# Fitting a minibinder to an ArsR-type helix-turn-helix protein

A lone lysine stands out among the leucines and prolines of a largely helical patch on our target, an HTH arsR-type domain-containing protein from the Terrabacteria group. Facing it is a minibinder of 68 residues. Nothing here rests on binding measurements; every structure and every effect is a prediction.

Target sequence: MKQKLLLSVDLDKIELPQILKSLSDPTRLSIVATLYSNNKECSCAIFEHLGKKSNLSQHYRNLRLNGLISVRRSGIHSYLNLRKKELNQKFPGLLENICRNWKHNNNSI

Starting binder: SSAMLRLVRRFSSDIANGDDPDDSDDDLIFAFRLLLIWLAASAVSPEELREIVREFARAMRAKRARRS

The two are predicted to dock like this:
Amino acid sequence: MKQKLLLSVDLDKIELPQILKSLSDPTRLSIVATLYSNNKECSCAIFEHLGKKSNLSQHYRNLRLNGLISVRRSGIHSYLNLRKKELNQKFPGLLENICRNWKHNNNSI
Amino acid sequence: SSAMLRLVRRFSSDIANGDDPDDSDDDLIFAFRLLLIWLAASAVSPEELREIVREFARAMRAKRARRS
């Protein structure tokens, strides 16, 4: 089976505004919060309910280029990993608090 | 931490200086809300939080004035 890890950006070159702008979209924040909760690689298929495939592909590209996720392609399938440990090293507690707050508020409404 | 505060204050400073002129006000406000969630989970004092909010408000006013 052919597999390709798409190029991940160097987090040393990513600054806080880029992370926040990437998270400033409800769909992208939902994707990141779900990956945070699952704490494992997830198929893009689990996000199909969030929008059209072309829009979701743009969201995945945005998240990858801003350092939030890595993407592994295997044939026609794509798999997403949150760069959780790396992001926590650079921005301690950022994702944890944002993702926890997002899930709480959306579950409460 | 002082490193976290410097990063957050830089967010407002970049807005005030026009270093990110293509962002919509709604996107910047959303991003700032995420920063507040992060800061509220830290040992930042209420006084520091108030100053951070004032700095952001000033930055947004400066941004809007450039567009007029």

At the start, the binder's first helix presents Leu7, Arg10 and Phe11 to the target, and its loop residue Asp23 forms a salt bridge with that lysine, target Lys21. Its second helix contributes Phe30, Ala31, Leu34, Leu35, Ile37, Trp38 and Ala41. Each step mutates the working design, meaning the best so far, and is judged against it.

## Step 1: R10K/I37L

Q: Does R10K/I37L improve complementarity with the target?

A: No, predicted binding worsens, so the starting design stays. Binder Arg10 forms a salt bridge with target Glu15, and binder Ile37 rests against target Asn97 and Asn101. Both mutations keep the chemistry but alter the shape. The variant cannot be placed reliably, so neither can be singled out.

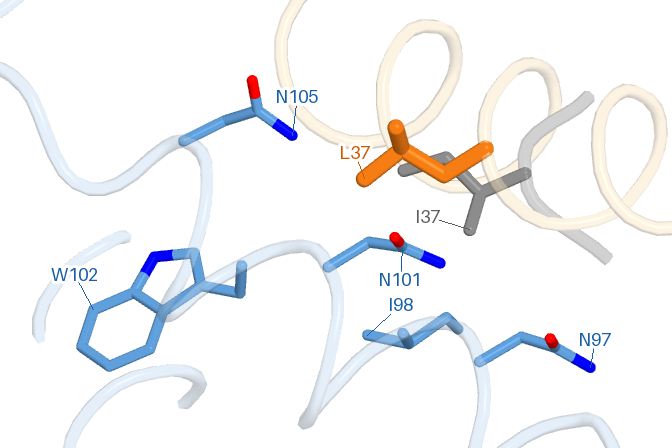
I37L near target Asn97, Ile98 and Asn101, with the old side chain gray, the new one orange and target residues blue. Only one of the repeated predictions is pictured each time, with dashes for its possible hydrogen bonds; the description keeps to bonds found in a majority of the models.

## Step 2: D27S

Q: Before I order D27S, does it hurt binding?

A: No, it is predicted to help greatly, and it joins the working design. Either side chain at this second-helix position only grazes target Ser24. The gains lie elsewhere: binder Asp14 pairs with target Lys21, and binder Phe30 reaches target Pro26. Removing a charge from a very acidic stretch may let the helix settle better.

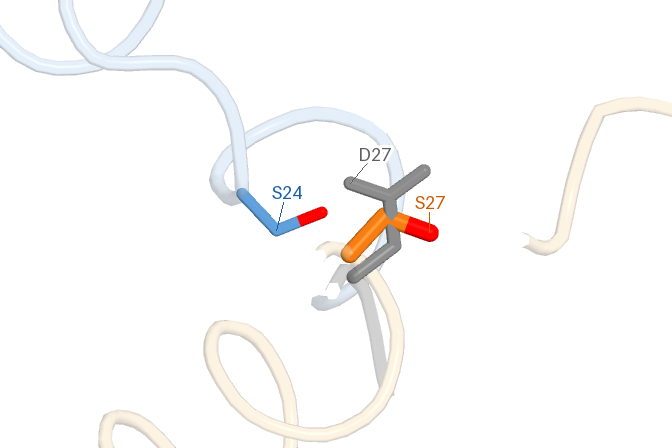
D27S beside target Ser24.

## Step 3: A31N

Q: Is the A31N variant a weaker or stronger partner?

A: Much weaker, by prediction, so the alanine stays. Binder Ala31 points from the second helix onto target Leu20, and with asparagine no dependable complex emerges. A larger, polar amide probably finds neither room nor hydrogen-bond partners against that leucine.

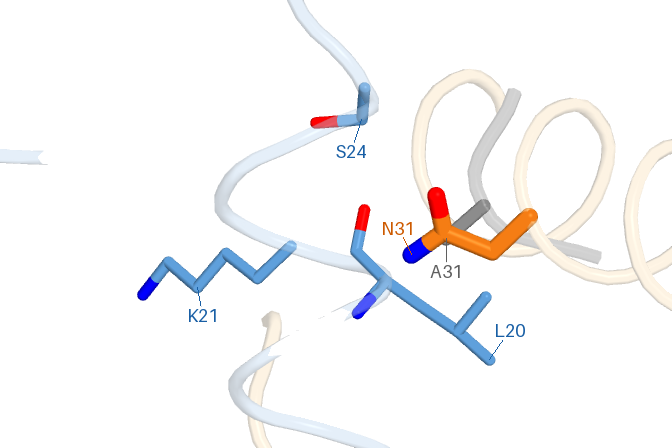
A31N with target Leu20, Lys21 and Ser24.

## Step 4: F11A

Q: Does F11A improve the fit at the interface?

A: Yes, computed binding improves, and the mutation is carried forward. In the first helix, Phe11 lies on target Pro17 and Leu20, whereas alanine meets target Leu16 and Pro17. Binder Ile15 now reaches target Pro17, and binder Ala31 reaches target Lys21. Shedding the ring may allow a closer approach, apparently worth more than the salt bridges that binder Arg10 and Asp14 give up.

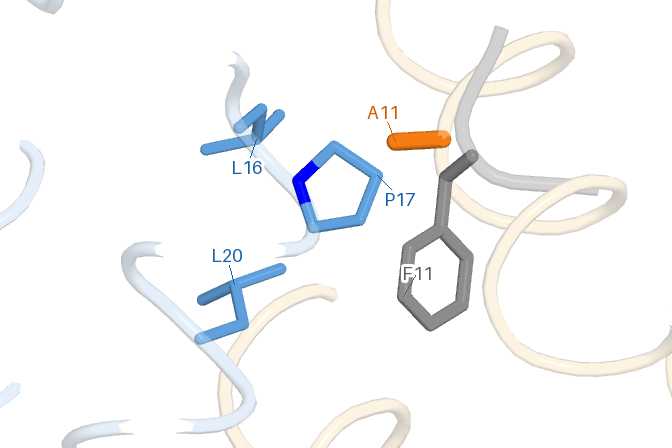
F11A with target Leu16, Pro17 and Leu20.

## Step 5: G18D/L39A

Q: Before G18D/L39A goes on the order sheet, does it harm binding?

A: No, it helps in the model, and both mutations enter the working design. The binder's loop residue Gly18 has no lasting target contact, but Asp18 forms a salt bridge with target Lys21, which binder Leu28 now also touches. Second-helix position 39 stays off the target either way. The new charge pair is the likelier cause, though it is not tested alone.

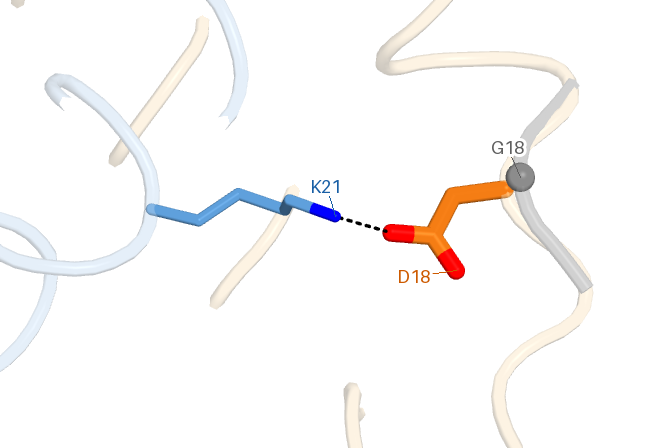
G18D beside target Lys21.

## Step 6: L35F

Q: Does L35F make a weaker or stronger partner?

A: A far weaker one, the prediction suggests, so the leucine remains. Binder Leu35 sits in the second helix against target Leu20, and the variant finds no convincing placement. Both side chains are hydrophobic, which points to the ring's bulk and rigidity as the problem.

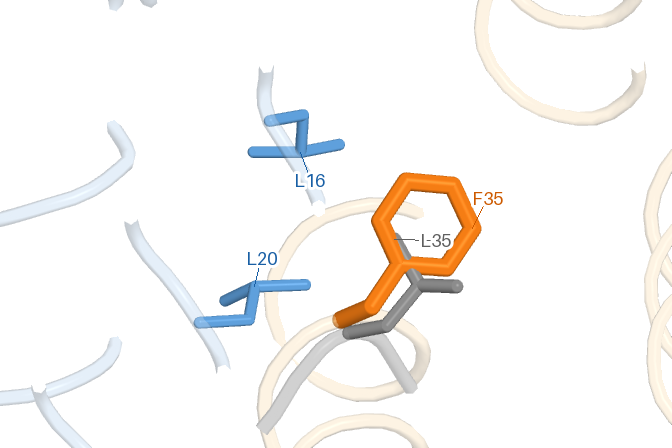
L35F with target Leu16 and Leu20.

## Step 7: W38M

Q: Does W38M improve complementarity at the interface?

A: No, modelled binding worsens, and the tryptophan is kept. From the second helix, Trp38 touches target Leu16, Phe91 and Leu94 and hydrogen-bonds to the backbone of target Pro92. Methionine retains only the two leucines. It offers neither a broad ring nor a hydrogen-bond donor, and either absence could matter.

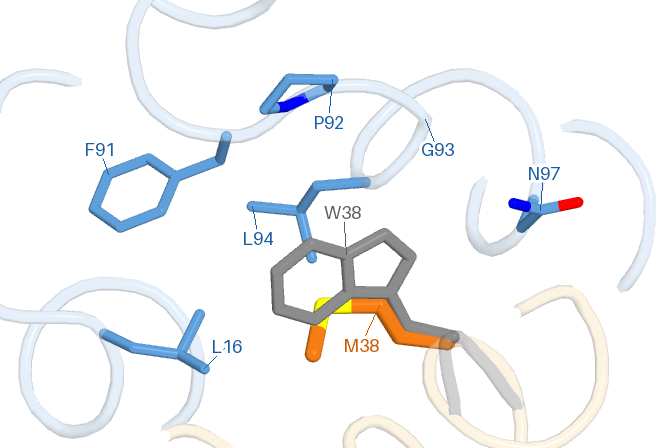
W38M with target Leu16, Phe91, Pro92 and Leu94.

## Step 8: L28G/A31S

Q: If I order L28G/A31S, should I expect binding to suffer?

A: Yes, predicted binding suffers badly, and the pair is dropped. Binder Leu28 leans on target Lys21, and binder Ala31 on target Leu20 and Lys21; the variant has no trustworthy placement. Glycine removes a side chain and tends to loosen a helix, while serine brings a hydroxyl to a greasy contact. Either or both may be responsible.

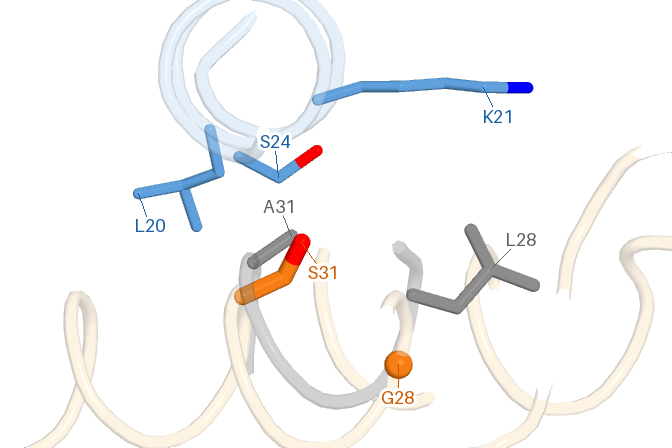
L28G/A31S with target Leu20, Lys21 and Ser24.

## Step 9: W38I

Q: Is the W38I variant a weaker or stronger partner?

A: Weaker, it appears from the model, so binder Trp38 stays. Isoleucine touches target Leu94 and Ile98 but gives up target Leu16, Phe91 and the hydrogen bond to Pro92. A short, branched side chain seems unable to span the surface that the ring covers.

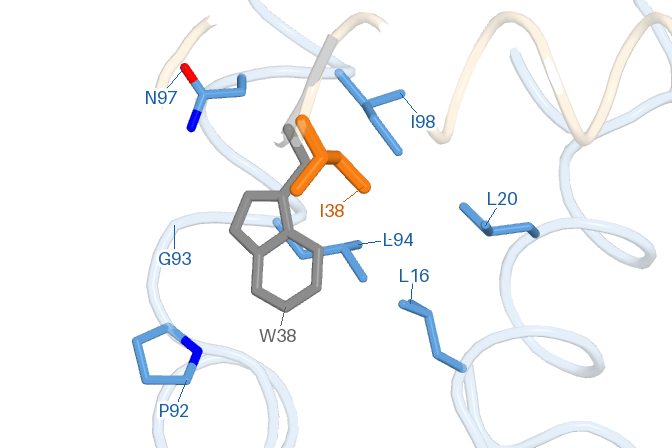
W38I with target Leu16, Pro92, Leu94 and Ile98.

## Step 10: A31I

Q: Does A31I give a better fit to the target?

A: No, predicted binding worsens, and the alanine is retained. Isoleucine meets the same target residues, Leu20 and Lys21, but contacts shift around it. Binder Leu7, Asp14 and Leu28 lose their packing, while binder Asp20 pairs with target Lys21 and binder Ile37 gains target Ile98. Since both asparagine and isoleucine fare worse here, limited space is a plausible explanation.

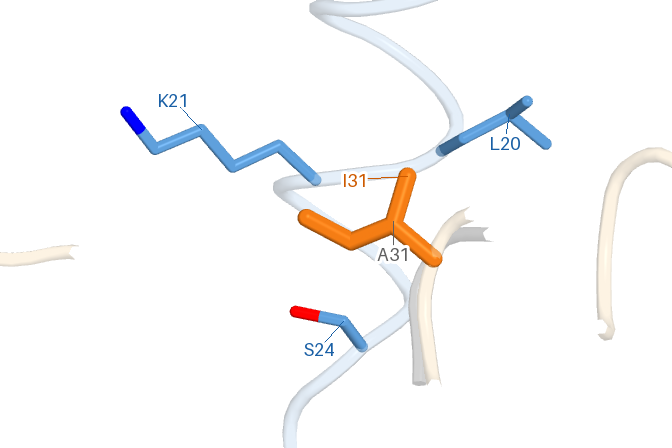
A31I with target Leu20, Lys21 and Ser24.

## Step 11: D18E/F30M

Q: Before I order D18E/F30M, tell me: does it hurt binding?

A: No, it is predicted to be essentially neutral, and the working design stands. Binder Glu18 preserves the loop's salt bridge to target Lys21. In the second helix, Phe30 covers target Ser24, Asp25, Pro26 and Leu29, while methionine keeps only Ser24. Either acid seems to serve, and the ring's extra contacts may add little.

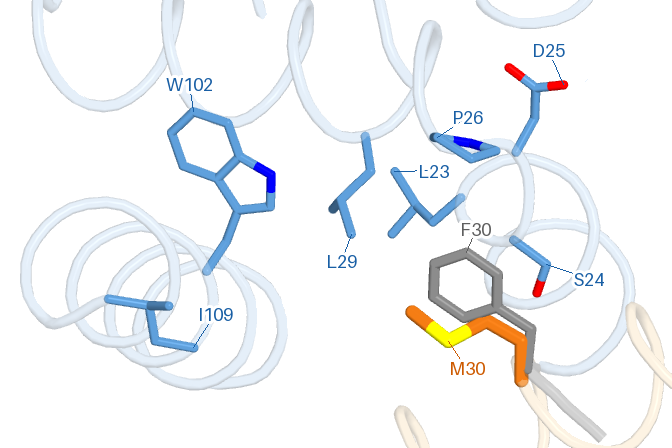
F30M with target Ser24, Asp25, Pro26 and Leu29.

## Step 12: L34E/I37V

Q: Is L34E/I37V a weaker or stronger partner for the target?

A: Weaker, as computed, so neither mutation is kept. Binder Leu34 lies against target Leu23 and Ile98, and glutamate keeps only the latter. The shorter binder Val37 lets go of target Asn97 and Asn101. Other contacts rearrange, including a new hydrogen bond from binder Ser27 to target Ser24. The cost could come from placing a charge among hydrophobic residues, from the lost reach, or from both.

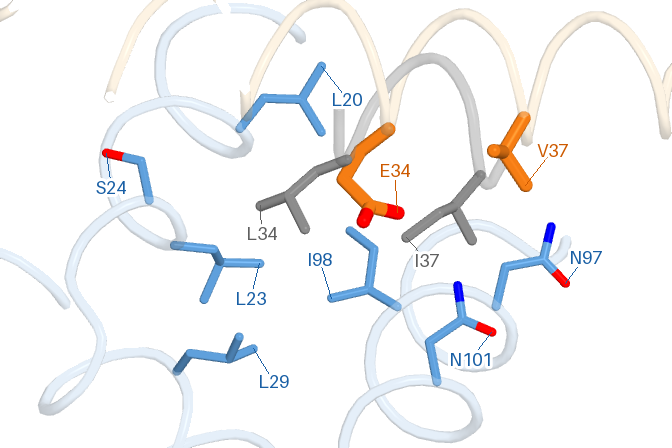
L34E/I37V with target Leu23, Asn97, Ile98 and Asn101.

## Step 13: A11R

Q: Does A11R improve complementarity with the target?

A: No, predicted binding worsens sharply, and the alanine stays. Binder Ala11 nestles against target Leu16 and Pro17, whereas arginine merely brushes target Glu15, and the whole binder shifts. Binder Asp22 gains a salt bridge to target Arg28, but binder Asp18 loses its own to target Lys21. The long, charged side chain probably cannot fit the original arrangement.

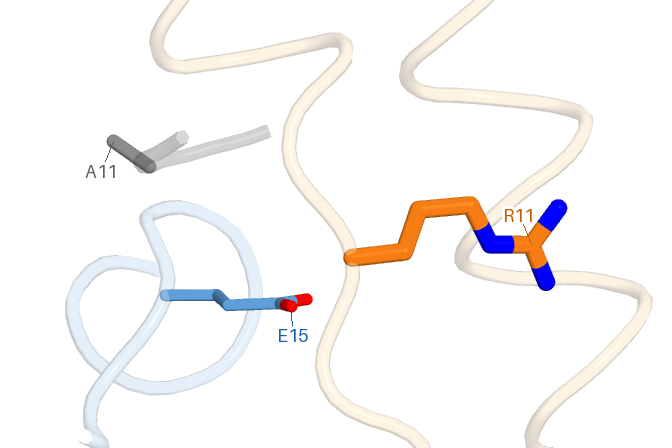
A11R near target Glu15, with the old binder laid onto the new pose.

## Step 14: F30M/W38F

Q: Would ordering F30M/W38F cost me any binding?

A: No, expected binding is about the same, and the working design is unchanged. Binder Met30 again keeps only target Ser24. Binder Phe38 touches target Leu16, Gly93 and Leu94, without the Phe91 contact or the hydrogen bond to Pro92. This suggests that an aromatic ring matters more here than the hydrogen bond does.

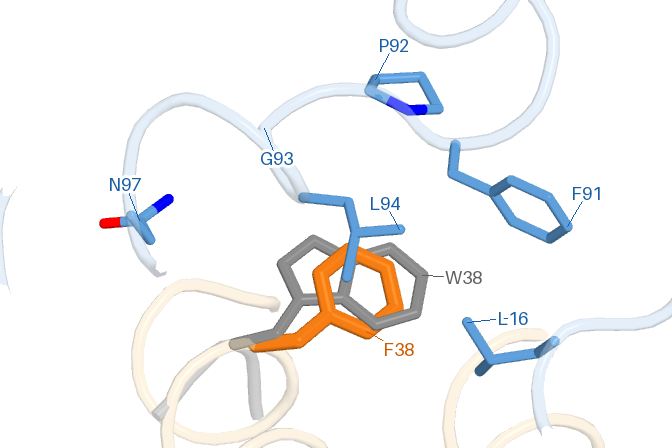
W38F with target Leu16, Phe91, Gly93 and Leu94.

## Step 15: R33M

Q: Is the R33M variant a weaker or stronger partner?

A: Apparently neither, by prediction, so it is not adopted. Neither arginine nor methionine at this second-helix position holds a contact with the target, which may explain why removing the charge matters so little.

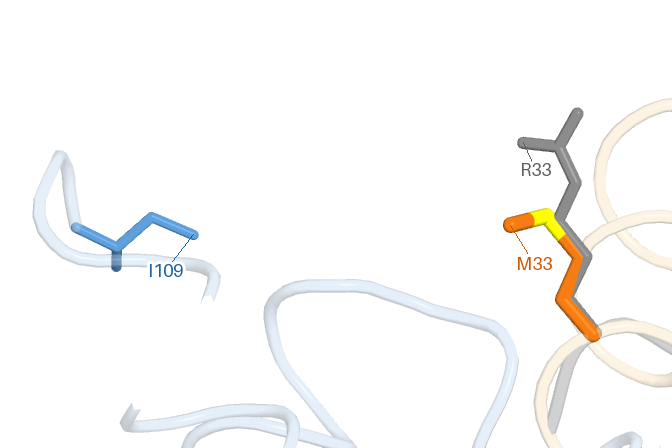
R33M with target Ile109.

## Step 16: A11E/W38F

Q: Does A11E/W38F make the two surfaces match better?

A: No, computed binding is far worse, and the pair is set aside. Binder Ala11 and Trp38 both touch target Leu16 in the working design, but this variant cannot be docked with confidence. Because Phe38 is tolerated in step 14, suspicion falls on glutamate, which brings bulk and charge toward target Leu16 and Pro17.

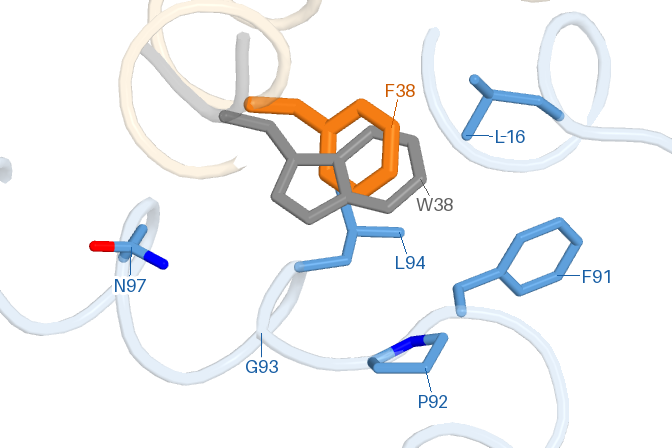
W38F with target Leu16, Phe91, Pro92 and Leu94.

## Step 17: R33F

Q: Before I put R33F on the order sheet, does it hurt binding?

A: No, it is essentially neutral in the model, and binder Arg33 remains. Phenylalanine engages the target no more steadily than arginine does. Added hydrophobic surface presumably earns nothing without a partner to cover.

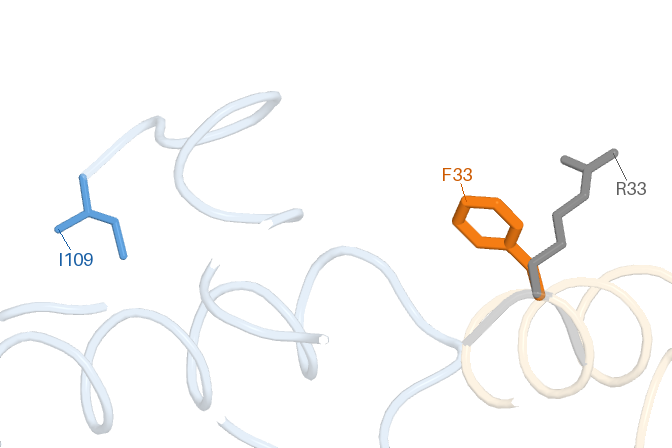
R33F with target Ile109.

## Step 18: D14S/W38F

Q: Does D14S/W38F make a weaker or stronger partner?

A: Neither, the prediction suggests, so the working design holds. In the first helix, Ser14 touches target Pro17 as aspartate does, and binder Phe38 again meets target Leu16, Gly93 and Leu94. Target Lys21 loses binder Asp23 and Leu28 but gains packing from binder Asp18. The charge at binder position 14 appears dispensable in this setting.

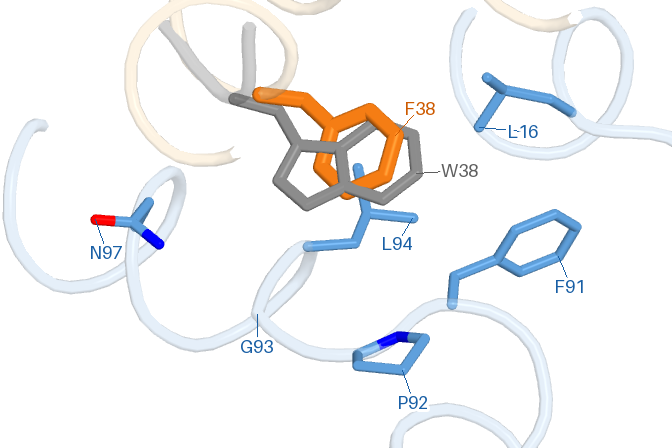
W38F with target Leu16, Pro92, Gly93 and Leu94.

## Step 19: W38L

Q: Does W38L improve complementarity at the interface?

A: No, predicted binding worsens, and the tryptophan stays. Like isoleucine, leucine reaches target Leu94 and Ile98 while losing target Leu16, Phe91 and the bond to Pro92. Hydrophobicity alone seems insufficient at a position where methionine, isoleucine and leucine all fall short.

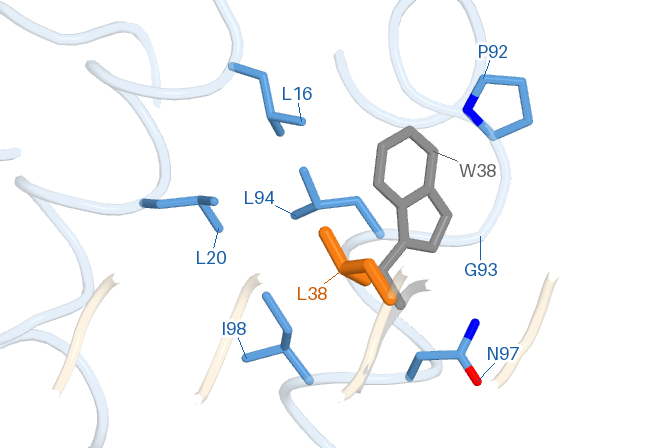
W38L with target Leu16, Pro92, Leu94 and Ile98.

## What this target wants from a binder

The best design overall carries F11A/G18D/D27S/L39A. It is predicted to bind far better than the start, and its interface is modelled with confidence.

Final binder: SSAMLRLVRRASSDIANDDDPDDSDDSLIFAFRLLLIWAAASAVSPEELREIVREFARAMRAKRARRS

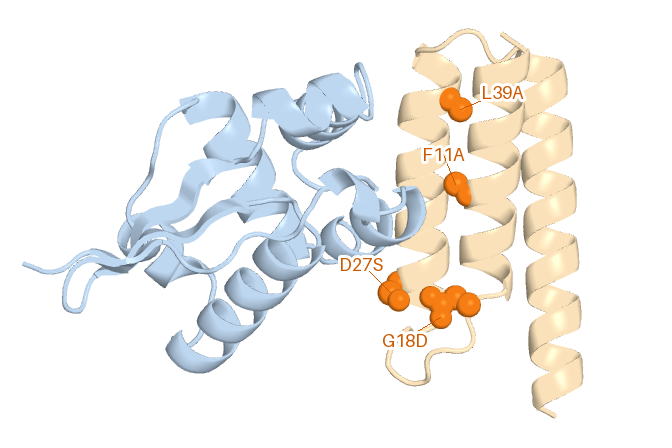
The whole final complex, with the target pale blue, the binder pale orange and side chains that differ from the start as orange spheres.

The predictions favor a hydrophobic binder face over target Leu16, Pro17, Leu20, Leu23, Leu94 and Ile98, with side chains sized to each spot. Alanine does best at binder positions 11 and 31, and leucine is preferred to phenylalanine at 35. Binder Leu34 and Ile37 are worth keeping, although they are changed only alongside other mutations. Position 38 favors an aromatic ring: tryptophan, or apparently phenylalanine, which is tested only in pairs.

Around that core, the predictions favor an acidic side chain at binder position 18, within reach of target Lys21, with the caveat that Asp18 arrives together with Ala39. They strongly prefer serine to aspartate at binder position 27, which makes a backbone hydrogen bond with target Ser24 in the final model. Binder positions 14, 30 and 33 appear more forgiving.

The changes to avoid, as modelled, are bulk or charge at 11, larger or polar side chains at 31, a phenyl ring at 35, a non-aromatic side chain at 38, and probably a charge at 34.